User: Which surface of the target, a STAS domain-containing protein, does this nanobody cover?

Target: MVQYLNQQLVVSGKIDFENAEQQYQAGLAIIKKQQSFPLVVDLTELEHGSTLALAVLVQWLRETPKNTGLHFKNVPEKMLKIIQACHLQDDLQMI

Starting nanobody: QVQLVESGGGLVQPGRSLRLSCAASGYKFDFLLMAWYRQAPGKQRELVASIFITGTTYYADSVKGRFTISRDNGKNTVYLQMNSLKPEDTAVYYCNVFGGDYWGQGTQVTVSS

The two are predicted to dock like this:
């Protein structure tokens, strides 16, 4: 589930093959409404940091000014390993 | 903006194979998750398979075990090996980046006796 709460983009539950497109579009709609950046993306309740979940996050980032408009909070440990394997550590601002 | 060119479609008999290719160019984030979609006449476009930049793959149940997605990151090229083709696989096949809103012309696959 993707929601705008407390001025943050909140991601909860799982992102899988069946829902990834729907979740991406939901977050994109929130991002497109933003008047200023950065927007904090809160991953505390994200289940199973997967390659699909990372692909969604990165594609959201791609849609922000200069590809730098998102700051990622509470990135799951499994997703950190995927980020390292993709050499994306310098492309993602993690807080 | 990403540029995508599909090729390799054709007319084949049931049980035969085809290999589709997709040449891509664009920004580096665009290549993180690449996918093949298909659209049969009168139906919505559906996701067939996807492949993450590190090689992890996902498949729709209807093609699992018959289709293999692969990629060559050095060439920014994605492939779909389609084995044991069935008439219900008949469609225009498109490749795209995940989240992309540009669609090329695709490549027609027709499976018919």
């Amino acid at each position: 589930m993707v929601q705008y709460l407390n001025q943050q983009l909140v991601v909860s539950g799982k992102i899988d093959f069946e829902n990834a497109e729907q979740q991406y579009q939901a977050g994109l709609a929130i991002i497109k409404k933003q008047q200023s950046f950065p927007l904090v993306v809160d991953l505390t309740e994200l289940e199973h940091g997967s390659t699909l979940a990372l692909a969604v996050l990165v594609q959201w980032l791609r849609e922000t000014p200069k590809n730098t408009g998102l700051h990622f909070k509470n990135v799951p440990e499994k997703m950190l390993k995927i980020i390292q394997a993709c050499h994306l550590q310098d492309d993602l601002q993690m807080i | 903006q990403v540029q995508l060119v599909e090729s390799g479609g054709g007319l084949v008999q049931p049980g035969r194979s085809l290999r589709l290719s997709c040449a891509a160019s664009g920004y580096k984030f665009d290549f993180l998750l690449m996918a093949w979609y298909r659209q049969a006449p009168g139906k919505q476009r559906e996701l067939v398979a996807s492949i993450f930049i590190t090689g992890t793959t996902y498949y729709a149940d209807s093609v699992k075990g018959r289709f293999t997605i692969s990629r060559d990151n050095g060439k920014n090229t994605v492939y779909l090996q389609m084995n044991s083709l069935k008439p219900e696989d008949t469609a225009v096949y498109y490749c795209n980046v995940f989240g992309g809103d540009y669609w090329g012309q695709g490549t027609q696959v027709t499976v018919s006796s």

Model: It covers a largely helical face with adjoining loops. Target F17, L52, A55, V58, I82 and L88 give it a hydrophobic character, with E21, R62 and D91 adding charge. All three CDRs and some framework residues reach it. Structures and outcomes here come from computation, and no affinity is measured. Numbering runs sequentially along each chain, with no antibody scheme, and each candidate is compared with the baseline, the best design so far.

User: What does L32->W in the binder's CDR1 do?

Model: Predicted affinity falls sharply. L32 rests against target A55 and V58, whereas the tryptophan candidate cannot be placed reliably. The indole may be too bulky to lie so close to the helix.

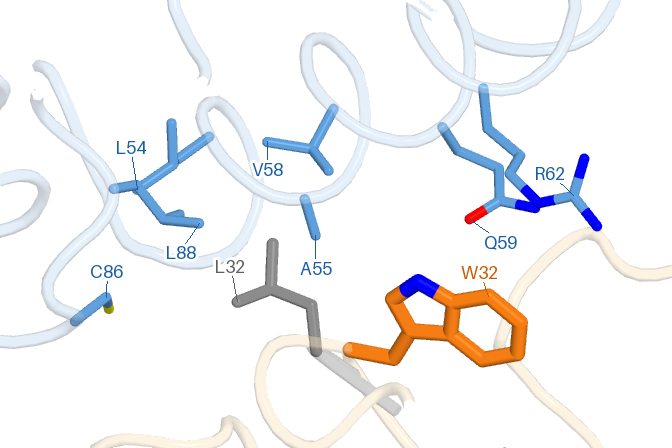
L32->W overlaid on the baseline pose near target A55 and V58, with the old side chain gray, the new one orange and target residues blue. The close-ups each come from a single predicted structure, whose polar contacts are dashed; some don't hold up in repeat predictions, and the text doesn't count them.

User: And K28->N, in the same loop?

Model: It underperforms in silico. Binder K28 forms a salt bridge with target D91. Asparagine is shorter and neutral, so it cannot keep that pairing, which may be why no dependable pose emerges.

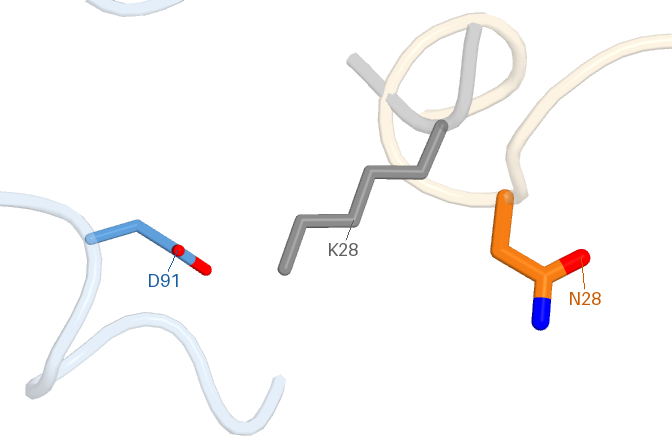
K28->N beside target D91.

User: How about Y59->F/G99->R?

Model: The pair is computed to be strongly unfavorable. Binder Y59 in CDR2 only grazes target F17, and G99 in CDR3 lies lightly against target Y24 and Q59. One replacement removes a hydroxyl and the other adds a long, charged side chain. The resulting pose is uncertain, and neither can be singled out.

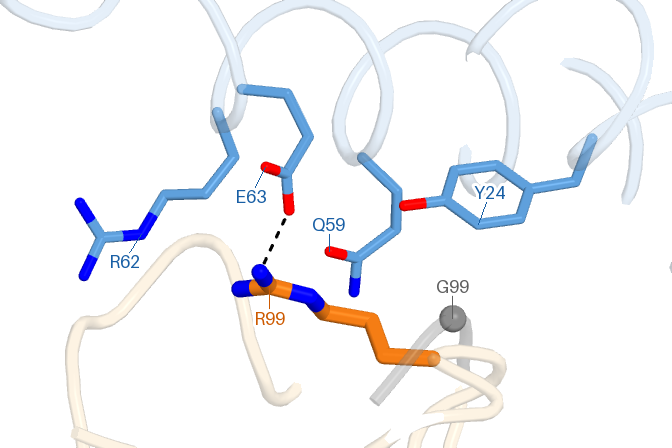
G99->R near target Y24, Q59, R62 and E63.

User: What happens with S50->N/F52->Q in CDR2?

Model: This is expected to reduce affinity greatly. Binder S50 hardly reaches target F17, but F52 nestles against target T51, I82 and C86. The candidate has no trustworthy pose. Polar amides plausibly suit this greasy area poorly, though their separate effects are unknown.

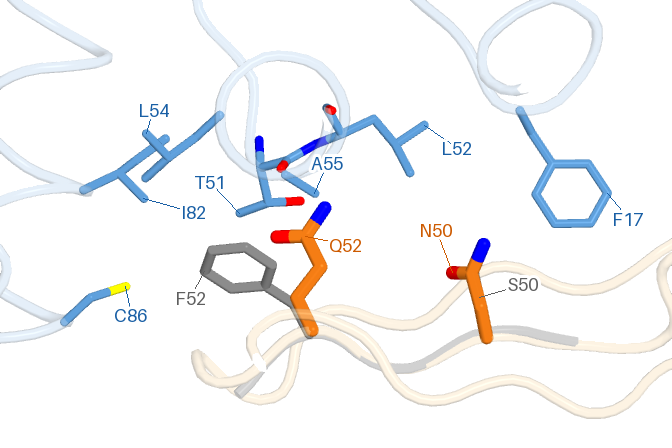
S50->N/F52->Q overlaid on the baseline pose near target F17, T51, I82 and C86.

User: What about G99->K by itself?

Model: Predicted affinity falls. Where glycine skims target Y24 and Q59, lysine lies along Y24 and E21 and forms a salt bridge with E21. However, binder Y37 loses its hydrogen bond to E21, and binder L32 and F98 both lose contact with target A55. The new charge pair seems to cost more in surrounding fit than it returns.

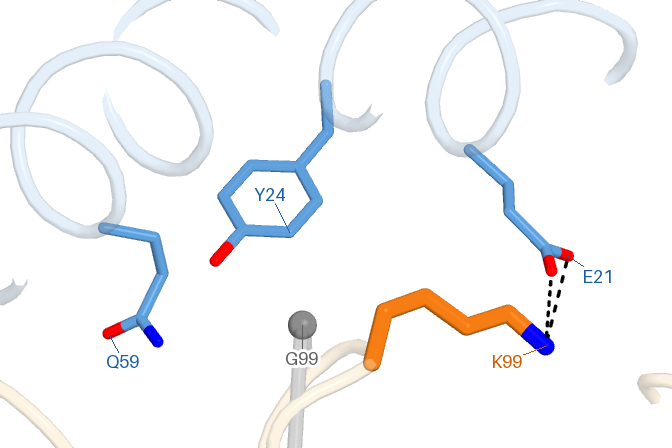
G99->K among target E21, Y24 and Q59.

User: And F98->Y/G99->Y in CDR3?

Model: The candidate underperforms badly in silico, with no convincing placement on the target. Binder F98 sits among target A20, E21, Y24, A55 and V56, while G99 is only just in reach of Y24 and Q59. A hydroxyl in that snug site or a ring in place of glycine could each cause crowding, but the pair cannot tell us which.

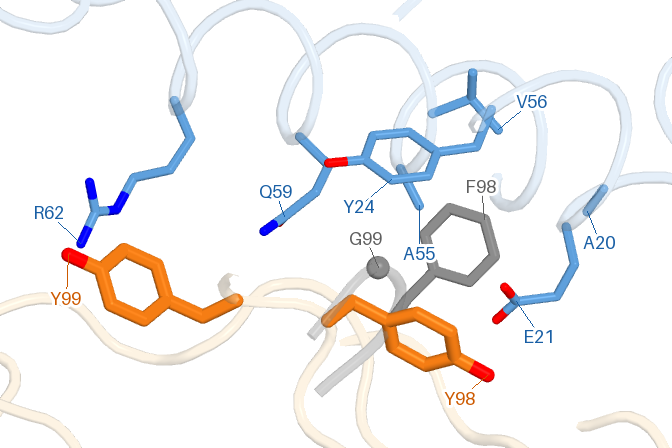
F98->Y/G99->Y overlaid on the baseline pose near target A20, E21, Y24, A55, V56 and Q59.

User: How does L33->Y in CDR1 fare?

Model: A large drop in affinity is predicted. Binder L33 contacts target L52 and A55, and with tyrosine the modelled complex becomes unreliable. A rigid ring with a polar tip probably fits this aliphatic patch poorly.

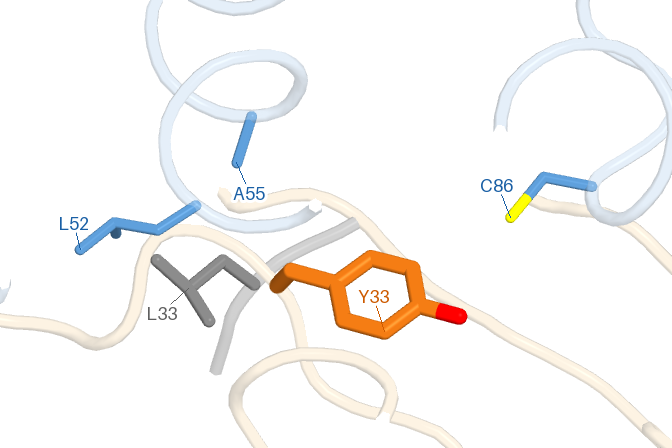
L33->Y near target L52, A55 and C86.

User: What does S50->L do?

Model: Predicted affinity rises. Serine at this CDR2 position scarcely meets target F17, while leucine settles against both F17 and target L52. It appears to fill a hydrophobic space that serine leaves open, outweighing the lost contact between binder F98 and target A55. S50->L joins the baseline.

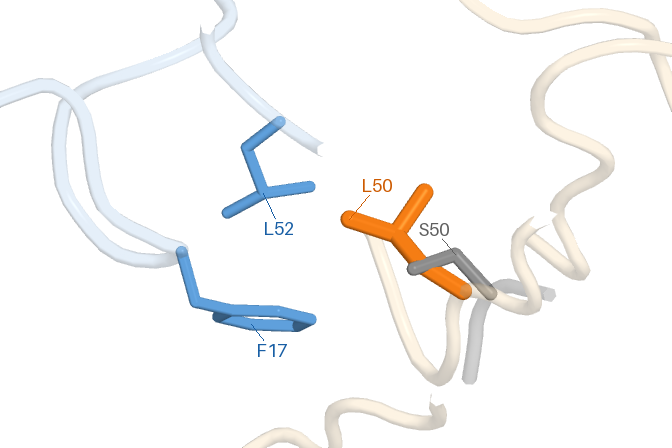
S50->L beside target F17 and L52.

User: And T54->I, further along CDR2?

Model: It is computed to be very unfavorable. Binder T54 brushes target C86, isoleucine brushes T51 and C86, and binder F52 gains contact with target A55. These small shifts do not explain so large a loss. The baseline keeps threonine.

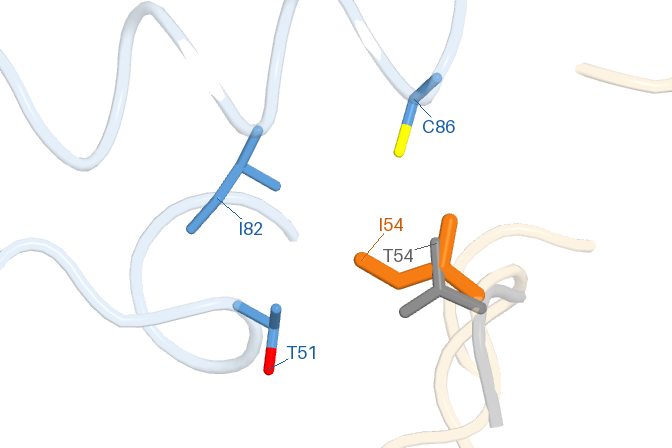
T54->I near target T51, I82 and C86.

User: What about F29->L/L33->M in CDR1?

Model: Together they outperform the baseline in silico. Binder F29 contacts target V58, R62, L88 and D91, of which the smaller leucine keeps V58 and R62. M33 retains leucine's partners, target L52 and A55. Elsewhere, binder T56 meets target T51 and binder Y58 gains a hydrogen bond to the backbone of target L52, while binder L32 leaves A55.

The binder may be seating itself a little differently, but neither replacement can take the credit alone. Both are carried forward.

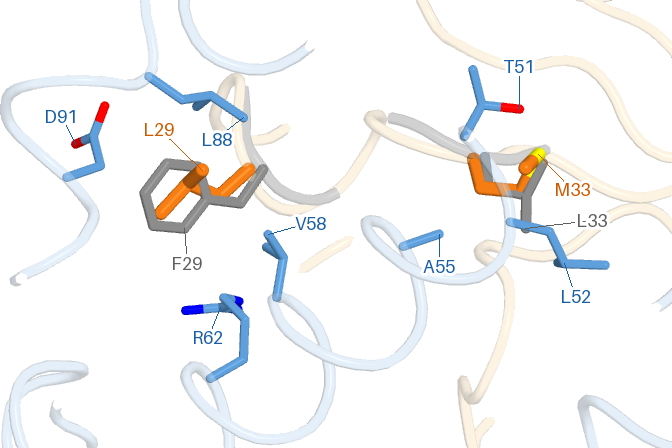
F29->L/L33->M near target L52, A55, V58, R62, L88 and D91.

User: How does F31->L in that loop compare?

Model: It is expected to enhance affinity. Neither side chain makes a lasting contact with the target, so the contacts offer no explanation, and an effect on the shape of CDR1 is only a guess. F31->L enters the baseline.

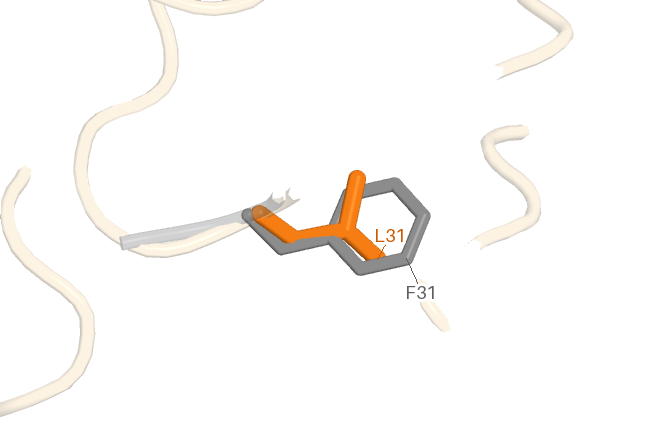
F31->L, with no target residue close enough to be drawn.

User: And G100->R in CDR3?

Model: Predicted affinity is essentially unchanged. Binder G100 is at the edge of contact with target Q59, and arginine finds no steady partner, perhaps because it points into solvent. Glycine stays.

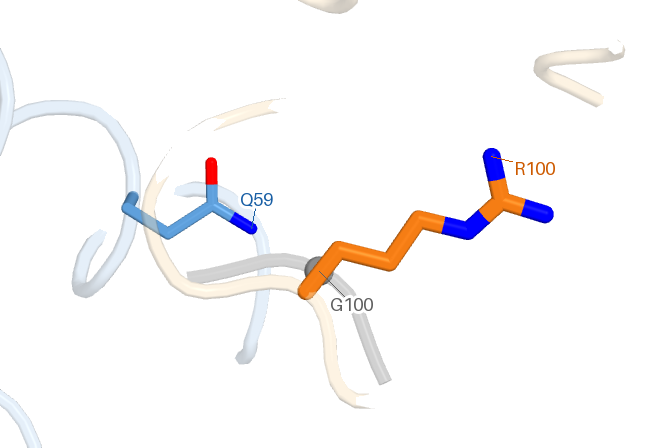
G100->R near target Q59.

User: What does L29->R do in CDR1?

Model: The replacement is computed to be unfavorable. Binder L29 leans on target R62, and arginine does too, but brings positive charges together. Binder D30 trades its salt bridge with R62 for a backbone hydrogen bond, and binder K28 loses its hydrogen bond to the backbone of target C86.

Binder L32 and Y37 regain contact with target A55 and E21, respectively, but repulsion and the broken salt bridge likely count for more. Leucine is retained.

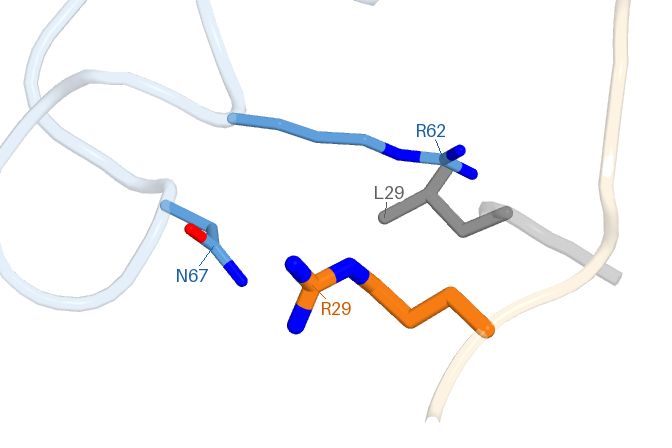
L29->R near target R62 and N67, with the baseline binder overlaid on the new pose.

User: How about M33->V?

Model: It underperforms by a wide margin in silico. Binder M33 spans target L52 and A55, whereas the short, branched valine reaches only A55. Binder L50 also loses target L52, binder F52 loses I82, and binder K28 loses its bond to the C86 backbone. Added contacts from binder Y58 to target T51 and F98 to A55 do not compensate.

Taken with tyrosine, this suggests the position needs both reach and flexibility. Methionine stays.

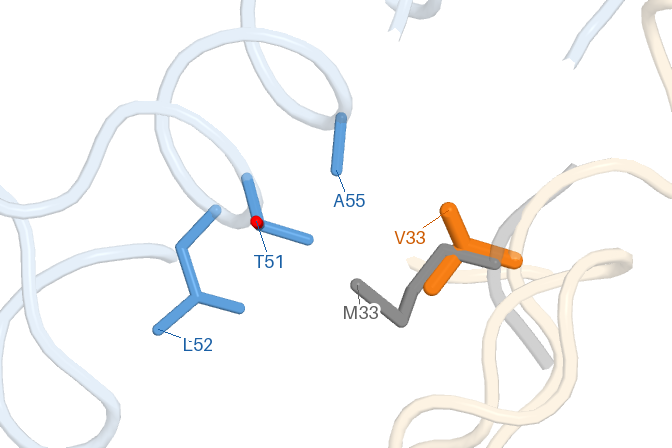
M33->V near target T51, L52 and A55.

User: And F52->L in CDR2?

Model: Predicted affinity falls steeply. Phenylalanine covers target T51, I82 and C86, and the leucine candidate has no credible pose. Hydrophobicity alone seems insufficient, so the ring's size and flat shape probably matter. That also fits the earlier candidate with glutamine here.

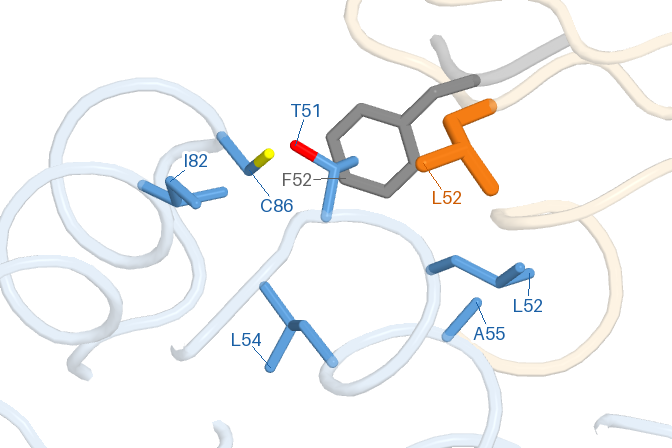
F52->L overlaid near target T51, I82 and C86.

User: What happens with F98->D in CDR3?

Model: It is expected to reduce affinity severely, and the pose becomes doubtful. Binder F98 lies against target A20, E21, Y24 and V56. Aspartate gives up that broad nonpolar surface and would put a negative charge near E21, both likely costs. Phenylalanine remains.

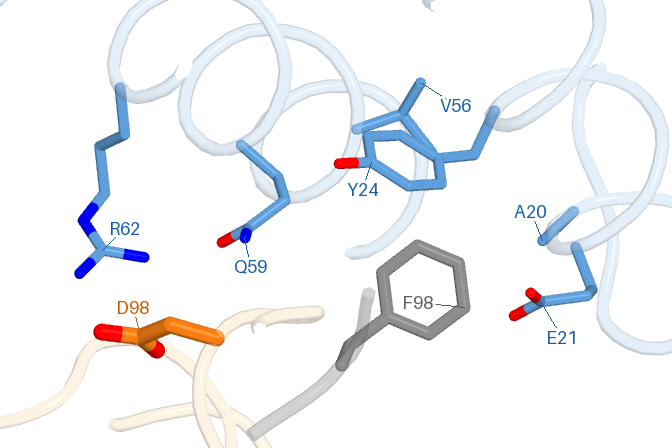
F98->D overlaid on the baseline pose near target A20, E21, Y24 and V56.

User: Which design comes out best overall?

Model: The one carrying F29->L/F31->L/L33->M/S50->L. It far outperforms the starting nanobody in silico, and its interface is modelled with confidence.

Final nanobody: QVQLVESGGGLVQPGRSLRLSCAASGYKLDLLMMAWYRQAPGKQRELVALIFITGTTYYADSVKGRFTISRDNGKNTVYLQMNSLKPEDTAVYYCNVFGGDYWGQGTQVTVSS

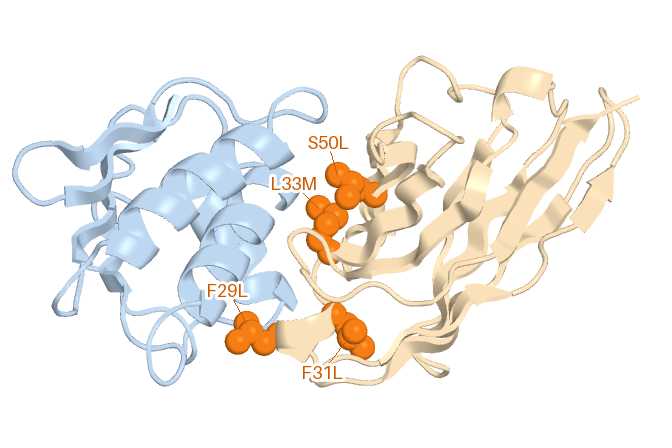
The whole final complex, with the target pale blue, the binder pale orange and side chains that differ from the start as orange spheres.

User: So what does this target want from a binder?

Model: The predictions favor well-fitted nonpolar side chains across the center. Binder position 52 suits phenylalanine against target T51, I82 and C86, as does position 98 against A20, E21, Y24 and V56. Leucine at binder 50 covers target F17 and L52, supported by binder L47 and A60 on F17 and by binder Y58, which touches both and hydrogen-bonds to T51 and the L52 backbone. Binder 33 suits a long, flexible aliphatic residue over target L52 and A55, and binder 32 a leucine near V58 and L88.

At the rim, they favor lysine at binder 28, which ends up bonding to the backbone of target C86 and H87, and an uncharged residue at 29 beside the salt bridge from binder D30 to target R62. Leucine at binder 31 and threonine at 54 are preferred for reasons the contacts leave unclear.

They disfavor large rings at binder 32 and 33, a short side chain at 33, losing phenylalanine at 52 or 98, and positive charge beside target R62. Glycine is best left at binder 99, where even a new salt bridge comes with lower predicted affinity.